An antibody Fv against osmotically-inducible protein Y

Our target is osmotically-inducible protein Y from Betaproteobacteria, or possibly one domain of it. The site is a helical face rich in alanine, valine and threonine, bordered by charged residues and neighbouring strand and loop segments.

Here is the target sequence: MNGSRTIKRYGAATALLACMSLGVLGGCASNDPRRSVAESVDDAAITAKVKAALVGDPELKASDINVETVQGVVQLSGFVSSAESVATAATVARTVKGVKSVRNDLRLK

And here is the starting antibody Fv: VH: QVQLQESGPGLVKPSETLSLTCTVSGFSISKNFWHWVRQAPGKGLEWLGVIKGSGFTHYNTPFTSRLTISVDTSKNQFSLKLSSVTAADTAVYYCARAKYSPIDHWGQGTLVTVSS VL: EIVLTQSPDFQSVTPKEKVTITCRASQSIEFFLHWYQQKPDQSPKLLIKHASSLASGIPSRFSGSGSGTDFTLTINSLEAEDAATYYCQQENQYPFTFGQGTKLEIK

Computed backbone of the complex, before any changes:
């Protein structure tokens, strides 16, 4: 859950203004060659789908699992009650379309 | 009780397609991860790929162009097709099940020989 | 691809003795390592899941340990029925990979 990201995201117009005020070649081309607006939107969709898959899984208590996605790499963090739940969460995340890999930073309570 | 049973031709000619079916009882095919693993005679285990439902598959790198894994939910079966086979594809083929991870149920295995 | 290297490839062992088999991963696989037993002409059988958890129906003389890159399967008091080939398998990332196997025989 990225409440701060939601706040920053209302600034989509601000980001567009920054692109226009910089006057860079290629219009609103990203200054970070590893990330673009299209990749950002795809990552947000992946995050939402992974969160939904984890919450919907009958074996996981997913309320303590945080999900973040960058360029198709999904990071899982937070605490779970068993090593099997750590493995289950990564397995479920890998099934979501667009996930390239999972970095499993879940810890045991 | 869970049982997985491989079936298909035991002899396949070079360049043709190897086709196997795994019949599953005791589990719903739609709710589990289904694997194919093979073992060449006298050799170790080689993971081929996995399917979950109709929308998720992943194949081991050497097989991405030749391997197809699919499910038939109406028959509670999943299958393997390996195209353009050679003698190097001679192996015992296992189907296997995982709830999520790890693989915890294996079929009996079926030997497929690739020979003229 | 993650390579798993087992040691030893082969061991001839005396009943009742402690046996140790190792598996080394080419990069960290955290806890996502499983051990399988395969007797001649049989399918593999799950022994240890997630490095250290004993699978259902497996005798307590089997145990697993390790994390990261170095893992150990231990048989505390070898029985004649434990003669088999043992494989480690990683599930940290696709493609899943197996070690080359360790064959145990009884002296």
């Amino acid at each position: 859950m990225n409440g701060s990201r939601t706040i920053k995201r209302y600034g989509a117009a601000t980001a567009l203004l920054a692109c226009m005020s910089l006057g860079v070649l290629g219009g609103c081309a990203s200054n970070d060659p590893r990330r673009s607006v299209a990749e950002s939107v795809d990552d947000a969709a992946i995050t939402a789908k992974v969160k939904a898959a984890l919450v919907g899984d009958p074996e996981l208590k997913a309320s303590d699992i945080n999900v973040e996605t960058v360029q198709g790499v999904v990071q899982l963090s937070g605490f779970v009650s068993s090593a099997e739940s750590v493995a289950t969460a990564a397995t479920v995340a890998r099934t979501v379309k667009g996930v390239k890999s999972v970095r499993n930073d879940l810890r045991l309570k | 009780q869970v049982q997985l049973q491989e079936s298909g031709p035991g002899l396949v000619k070079p360049s043709e397609t190897l086709s196997l079916t795994c019949t599953v009882s005791g589990f719903s095919i739609s709710k589990n991860f289904w694997h194919w693993v093979r073992q060449a005679p006298g050799k170790g285990l080689e993971w081929l790929g996995v399917i979950k439902g109709s929308g998720f598959t992943h194949y081991n790198t050497p097989f991405t162009s030749r391997l197809t894994i699919s499910v038939d939910t109406s028959k509670n079966q999943f299958s393997l097709k390996l195209s353009s086979v050679t003698a190097a594809d001679t192996a015992v083929y296992y189907c296997a099940r995982a709830k999520y991870s790890p693989i915890d149920h294996w079929g009996q295995g079926t030997l497929v020989t690739v020979s003229s | 691809e993650i390579v798993l290297t087992q040691s030893p490839d082969f061991q001839s062992v005396t009943p009742k003795e402690k046996v140790t088999i190792t598996c080394r991963a080419s990069q960290s696989i955290e806890f996502f390592l499983h051990w399988y037993q395969q007797k001649p002409d049989q399918s593999p059988k799950l022994l240890i899941k997630h490095a250290s958890s004993l699978a259902s129906g497996i005798p307590s003389r089997f145990s697993g340990s390790g994390s990261g890159t170095d893992f150990t399967l231990t048989i505390n008091s070898l029985e004649a029925e434990d003669a088999a080939t043992y494989y480690c398998q990683q599930e940290n990332q696709y493609p899943f990979t197996f070690g080359q196997g360790t064959k145990l025989e009884i002296k």

H: and L: mark the antibody's heavy and light chains, and target residues have no prefix. Numbering is sequential along each chain. Every structure and every change in binding here is computed from predicted interfaces, and none is measured. Each variant is made from the best design so far, which we call the baseline.

We begin with H:F56->L and L:E91->D. The thing to know about this pair is that it greatly weakens the predicted interaction. In the baseline, H:F56 in CDR-H2 rests against R94 and T95, while L:E91 in CDR-L3 makes a backbone hydrogen bond with R94. Leucine may cover the arginine less well than a flat ring, but the variant cannot be placed reliably, and we cannot separate the two mutations.

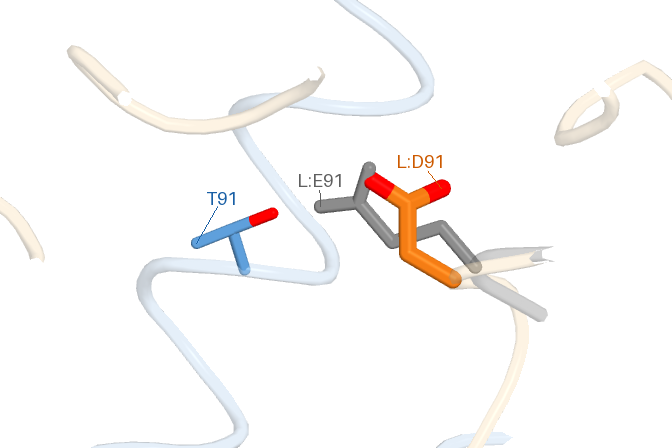
L:E91->D near T91, overlaid on the baseline pose, with the old side chain gray, the new one orange and the target blue. Dashes in these pictures mark polar contacts in a single prediction; a bond that most other predictions lack is treated as absent in the text.

If we make H:Y100->F and H:S101->Y in CDR-H3, the baseline is predicted to remain by far the better binder. H:Y100 hydrogen-bonds to D57 and lies against D57, E59, T88, T91 and V92, whereas H:S101 only grazes A87 and T91. No dependable pose emerges. Losing the tyrosine hydroxyl could be responsible, as could forcing a large ring into the serine's place.

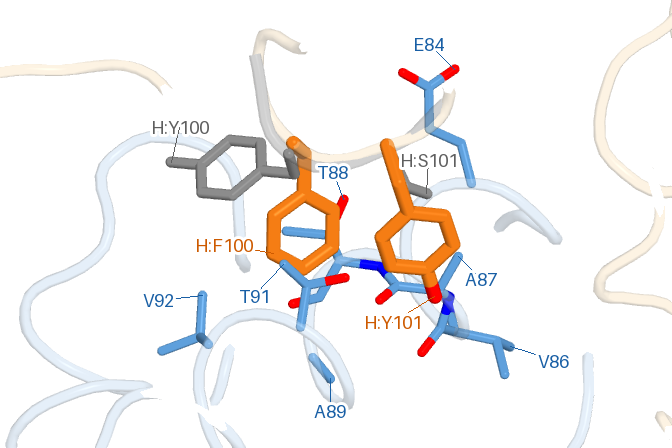
H:Y100->F and H:S101->Y overlaid on the baseline pose, near A87, T88, T91 and V92.

With L:K49->S and L:H50->A, the computed affinity appears much lower than the baseline's. The framework residue L:K49 forms a salt bridge with E84, and L:H50 in CDR-L2 sits against E84 and A87. The variant's placement is uncertain, but serine and alanine presumably lack the charge and reach to engage this end of the helix.

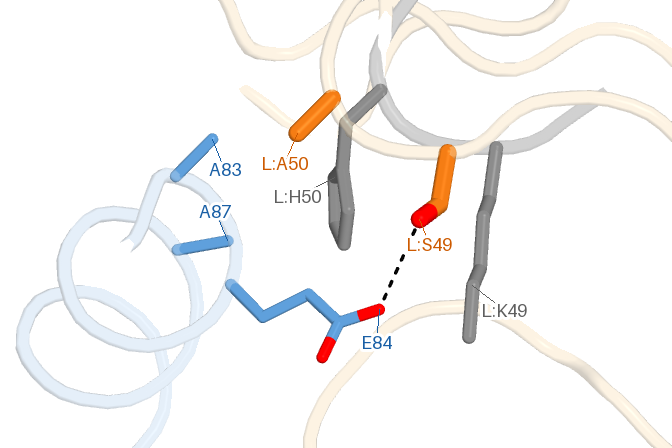
L:K49->S and L:H50->A beside A83, E84 and A87.

Now take L:F32->L, in CDR-L1, against the baseline: predicted binding is better. The phenylalanine contacts V86, A87 and N104, and the leucine in this model keeps only A87, so the contacts alone do not explain the gain. Perhaps a smaller hydrophobic side chain fits more comfortably beside the helix. We carry this mutation forward.

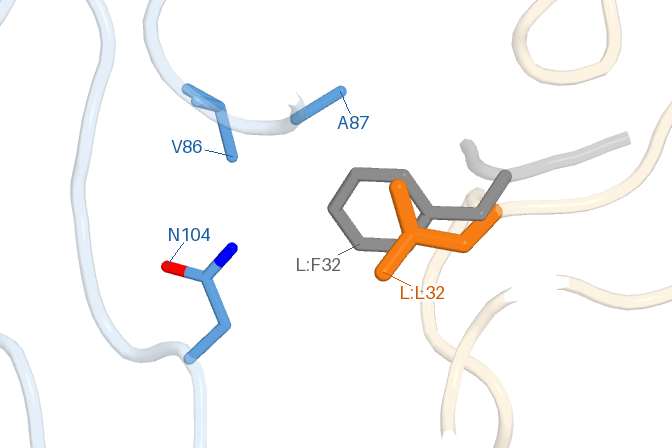
L:F32->L beside V86, A87 and N104.

For L:E30->N with L:F96->L, the modelled consequence is a gain in complex formation. L:E30 in CDR-L1 lies against N104, and in the starting model it is close to the like charge of D105. Asparagine is neutral and hydrogen-bonds to the backbone of L106. In CDR-L3, L:F96 just brushes R94, and its replacement makes no lasting contact. Less repulsion and a new hydrogen bond are plausible reasons, though neither mutation is tested alone. Both join the baseline.

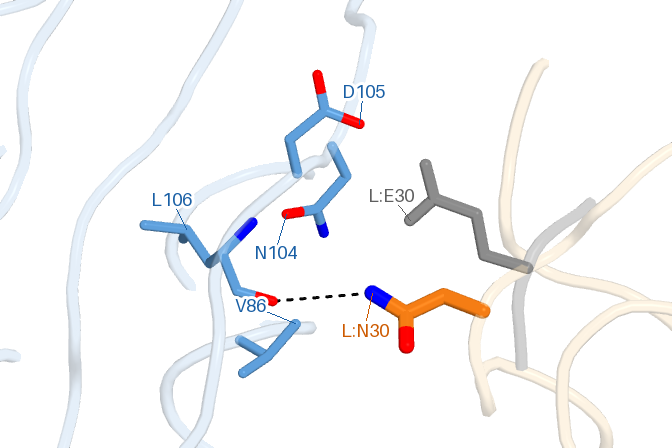
L:E30->N with V86, N104, D105 and L106.

The point about H:Y100->P with L:N30->S is that it weakens the predicted interaction. Proline keeps T88 and T91 but gives up E59, V92 and the hydrogen bond to D57, and neighbouring H:K99 loses its salt bridge with E59. Serine, meanwhile, loses the bond to the L106 backbone. Polar contacts disappear on both sides of the site, and either loss could matter.

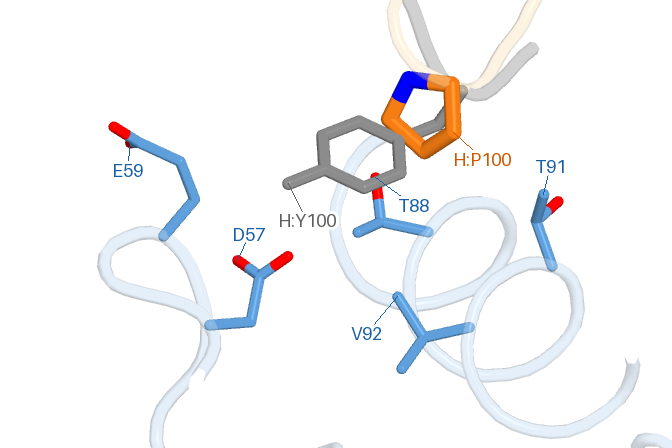
H:Y100->P with D57, E59, T88, T91 and V92.

If H:Y100->L and L:E91->D go ahead, we expect the baseline to stay the better binder. Leucine, like proline, reaches only T88 and T91, while aspartate preserves the backbone bond with R94. Elsewhere, L:N30 gains a bond to the N104 backbone, but H:F56 loses R94 and L:H50 loses A83. A likely reading is that hydrophobic bulk cannot replace tyrosine's reach toward the acidic loop.

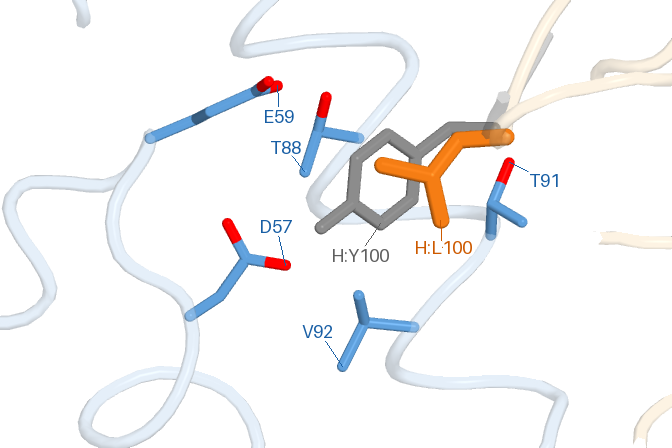
H:Y100->L with D57, E59, T88, T91 and V92.

The H:F33->E and H:F56->D variant seems, in the prediction, to have far lower affinity than the baseline. H:F33 in CDR-H1 covers T91 and T95, next to where H:F56 meets R94 and T95. With both rings replaced, no convincing complex is found. Carboxylates are costly to bury, and the nearby arginine apparently does not compensate.

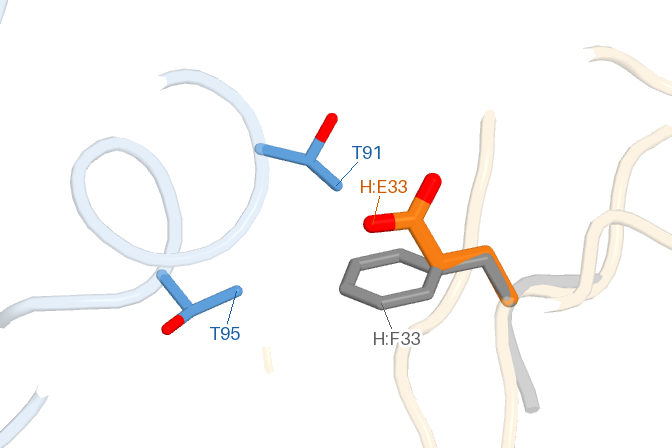
H:F33->E overlaid on the baseline pose, by T91 and T95.

Set H:F33->G alone against the baseline, and computed binding is far worse. Glycine leaves no side chain to cover T91 and T95, and the pose becomes uncertain. This single mutation shows that the phenylalanine matters, probably through its packing, although glycine may also loosen the loop.

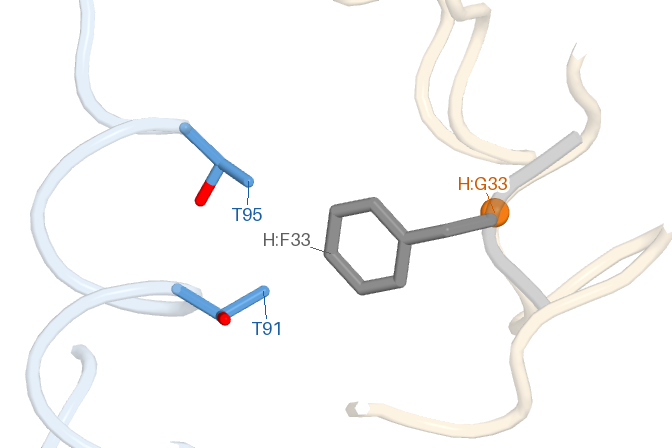
H:F33->G by T91 and T95.

Combining L:L32->F with L:E91->D brings a large loss in predicted complex formation. The leucine here touches A87 and N104; phenylalanine adds V86, and aspartate keeps the backbone bond with R94. Yet L:N30 loses its bond to L106, and L:H50 loses A83. The larger ring may displace its neighbours, which would fit the earlier preference for leucine.

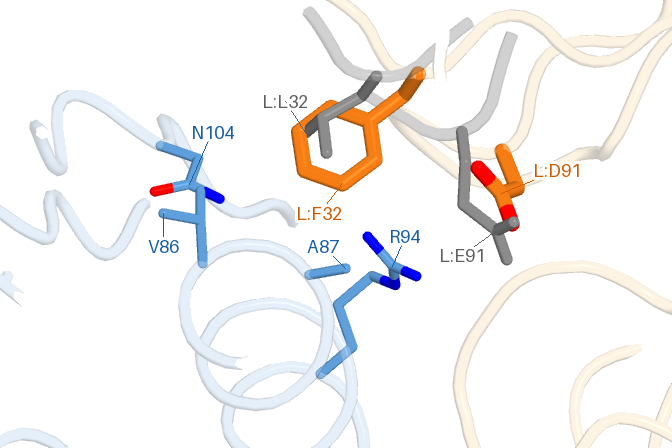
L:L32->F and L:E91->D with V86, A87, R94 and N104.

What to know about H:F33->K with L:F31->N is that it sharply weakens the modelled interaction. In the baseline, H:F33 covers T91 and T95, and L:F31 in CDR-L1 meets a hydrophobic patch of A83, V86 and L108. Charged or polar replacements probably suit these surfaces poorly, but there is no trustworthy pose in which to check.

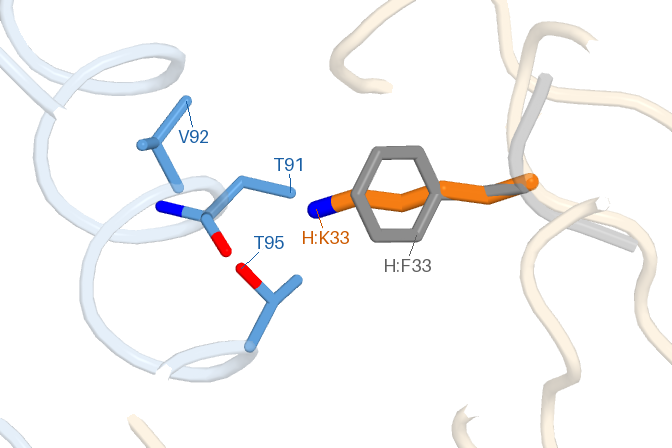
H:F33->K overlaid on the baseline pose, near T91, V92 and T95.

If we introduce H:F56->Y and L:F31->I, the baseline is predicted to be outperformed. Tyrosine keeps the ring against R94 and T95. Isoleucine retains A83 while releasing V86 and L108, and L:N30 now bonds to the backbone of N104 as well as L106. A smaller neighbour may let the asparagine settle closer, but the gain belongs to the pair. Both go into the baseline.

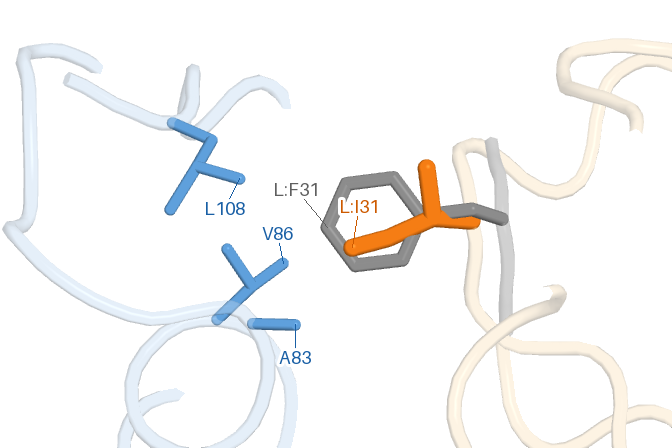
L:F31->I with A83, V86 and L108.

With H:Y56->F and L:E91->D, predicted affinity looks about the same as the baseline's. Either ring lies on R94 and T95, and either acid makes the backbone bond with R94. L:N30 gains a hydrogen bond and packing with N104, while L:L32 loses the V86 contact it has in this baseline. The main interactions survive, and we keep the baseline.

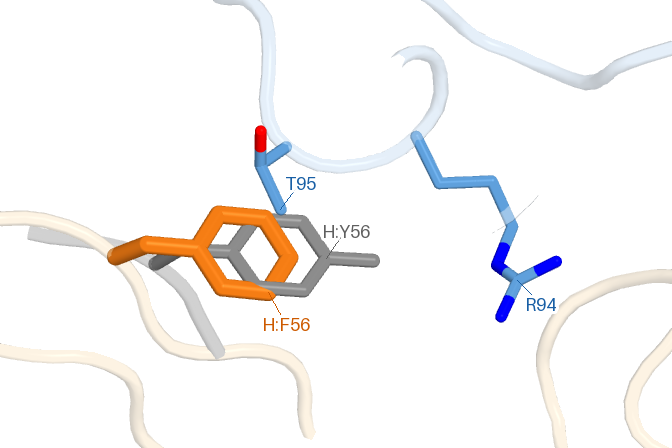
H:Y56->F beside R94 and T95.

Compare L:L32->F plus L:Y94->F with the baseline, and modelled binding is much worse. L:L32 sits against V86, A87 and N104, and L:Y94 in CDR-L3 against R94. The variant has no reliable placement. Phenylalanine at L:32 has fared poorly before, but the missing hydroxyl at L:94 may also contribute.

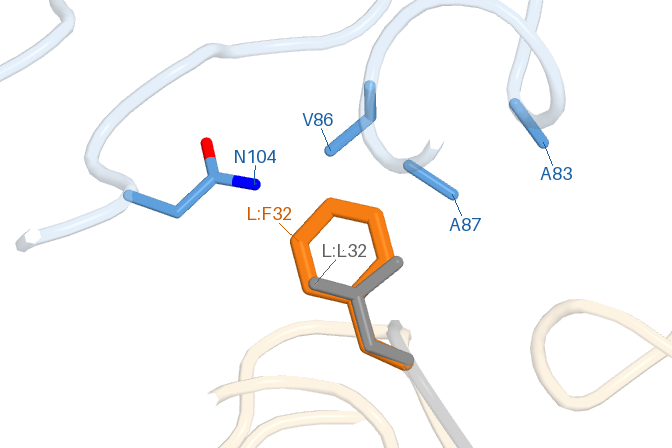
L:L32->F overlaid on the baseline pose, with A83, V86, A87 and N104.

For L:N30->Q with L:Y94->F, the predicted result is a large loss in complex formation. Glutamine keeps the bond to the N104 backbone but drops L106. Phenylalanine still rests on R94, and L:H50 loses A87. The longer amide may be mismatched to the target's backbone, though again we cannot rule out the hydroxyl.

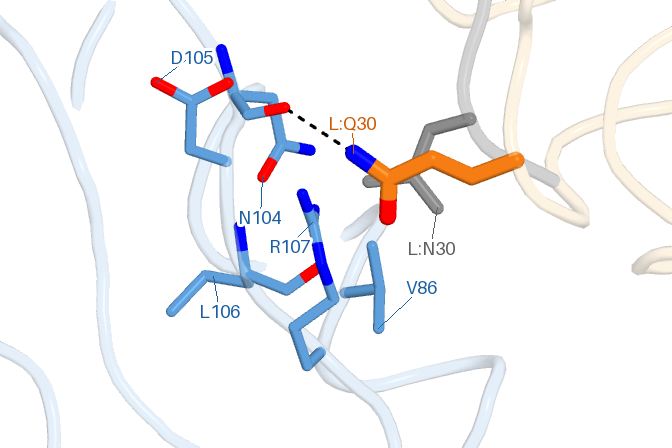
L:N30->Q with V86, N104, D105, L106 and R107.

The main thing about H:Y56->Q with L:L32->D is that it greatly weakens the computed interaction. Glutamine leaves R94 and only skims T95. Aspartate holds none of leucine's contacts with V86, A87 and N104, and L:H50 also loses A87. Both positions seem to need packing surface that these polar side chains do not supply.

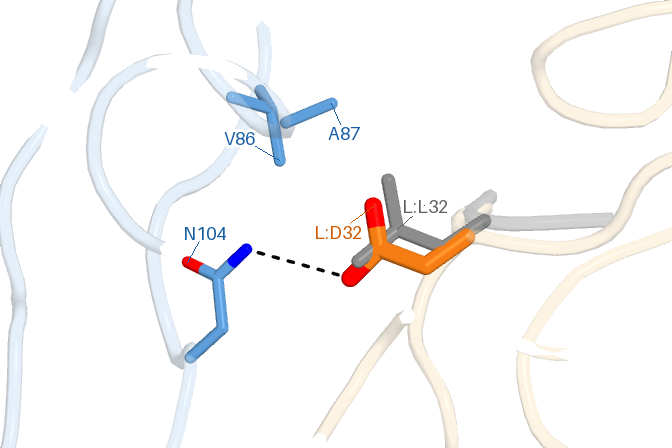
L:L32->D beside V86, A87 and N104.

If L:E91->D goes ahead by itself, we expect it to roughly match the baseline as a binder. The bond with R94 persists, as makes sense for a backbone interaction. H:Y56 gains a bond to the R94 backbone, and L:L32 loses V86. The baseline stays. This suggests that earlier losses involving L:E91->D owe more to its partner mutations, although those backgrounds differ.

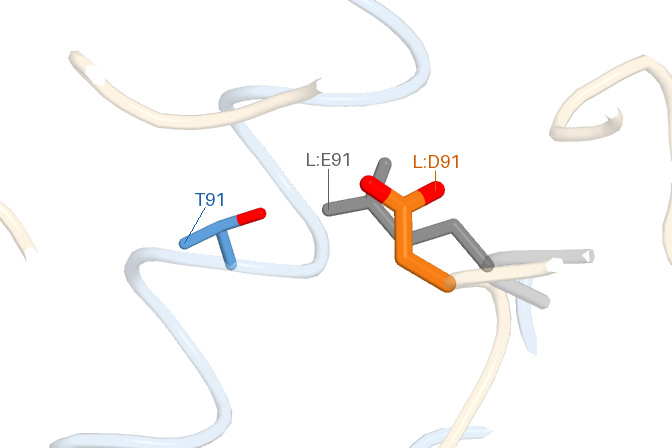
L:E91->D near T91.

With H:Y56->T and L:N30->W, the modelled affinity appears far below the baseline's. Threonine loses R94 and scarcely reaches T95. Tryptophan lies against V86 and R107 but forfeits the backbone bonds to N104 and L106. The new packing apparently cannot make up for what the pair removes.

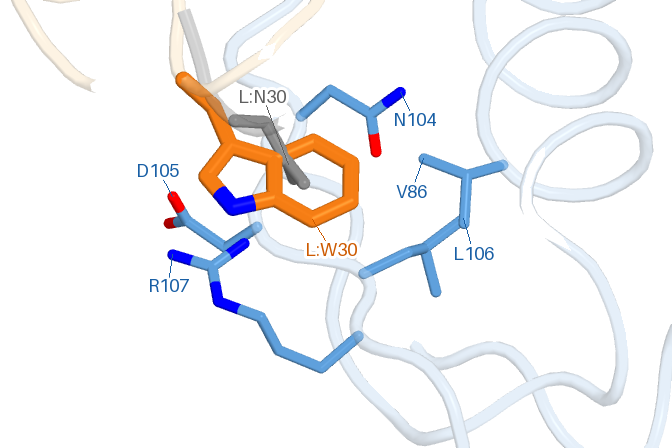
L:N30->W with V86, N104, D105, L106 and R107.

So the best design overall carries H:F56->Y, L:E30->N, L:F31->I, L:F32->L and L:F96->L. Its interface is confidently modelled, and it is predicted to bind far better than the start.

Here is its sequence: VH: QVQLQESGPGLVKPSETLSLTCTVSGFSISKNFWHWVRQAPGKGLEWLGVIKGSGYTHYNTPFTSRLTISVDTSKNQFSLKLSSVTAADTAVYYCARAKYSPIDHWGQGTLVTVSS VL: EIVLTQSPDFQSVTPKEKVTITCRASQSINILLHWYQQKPDQSPKLLIKHASSLASGIPSRFSGSGSGTDFTLTINSLEAEDAATYYCQQENQYPLTFGQGTKLEIK

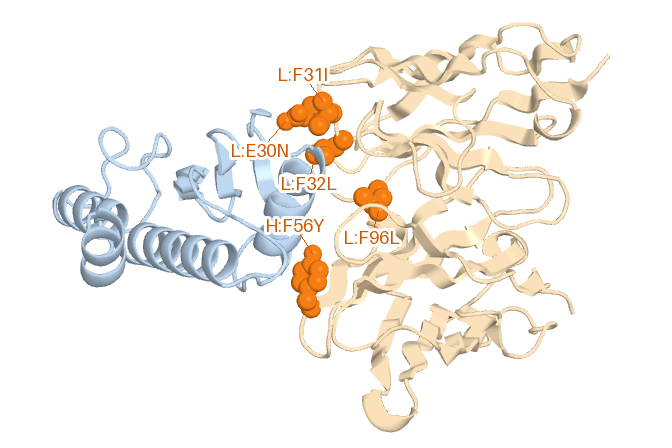
The whole final complex, with the target pale blue, the antibody pale orange and the side chains that differ from the start as orange spheres.

What, then, does this target want? On the heavy chain, the predictions favor aromatic rings along the helix. They favor phenylalanine at H:33 over T91 and T95, and either tyrosine or phenylalanine at H:56 against R94 and T95. At H:100 they favor tyrosine, spanning from the helix to D57, with H:K99 alongside to pair with E59.

On the light chain, the favored CDR-L1 is more compact: asparagine at L:30 for the backbone of N104 and L106, isoleucine at L:31 on A83, and leucine at L:32 by V86 and A87. The best models also keep L:H50 against the helix and L:Y94 against R94, while L:91 accepts either acid.

The predictions argue most directly against glycine at H:33 and phenylalanine at L:32. With the caution that paired mutations require, they also discourage trading the heavy-chain rings for small or charged residues, trimming L:K49 and L:H50 together, putting an acid at L:30 or L:32, and changing the length of the L:30 side chain.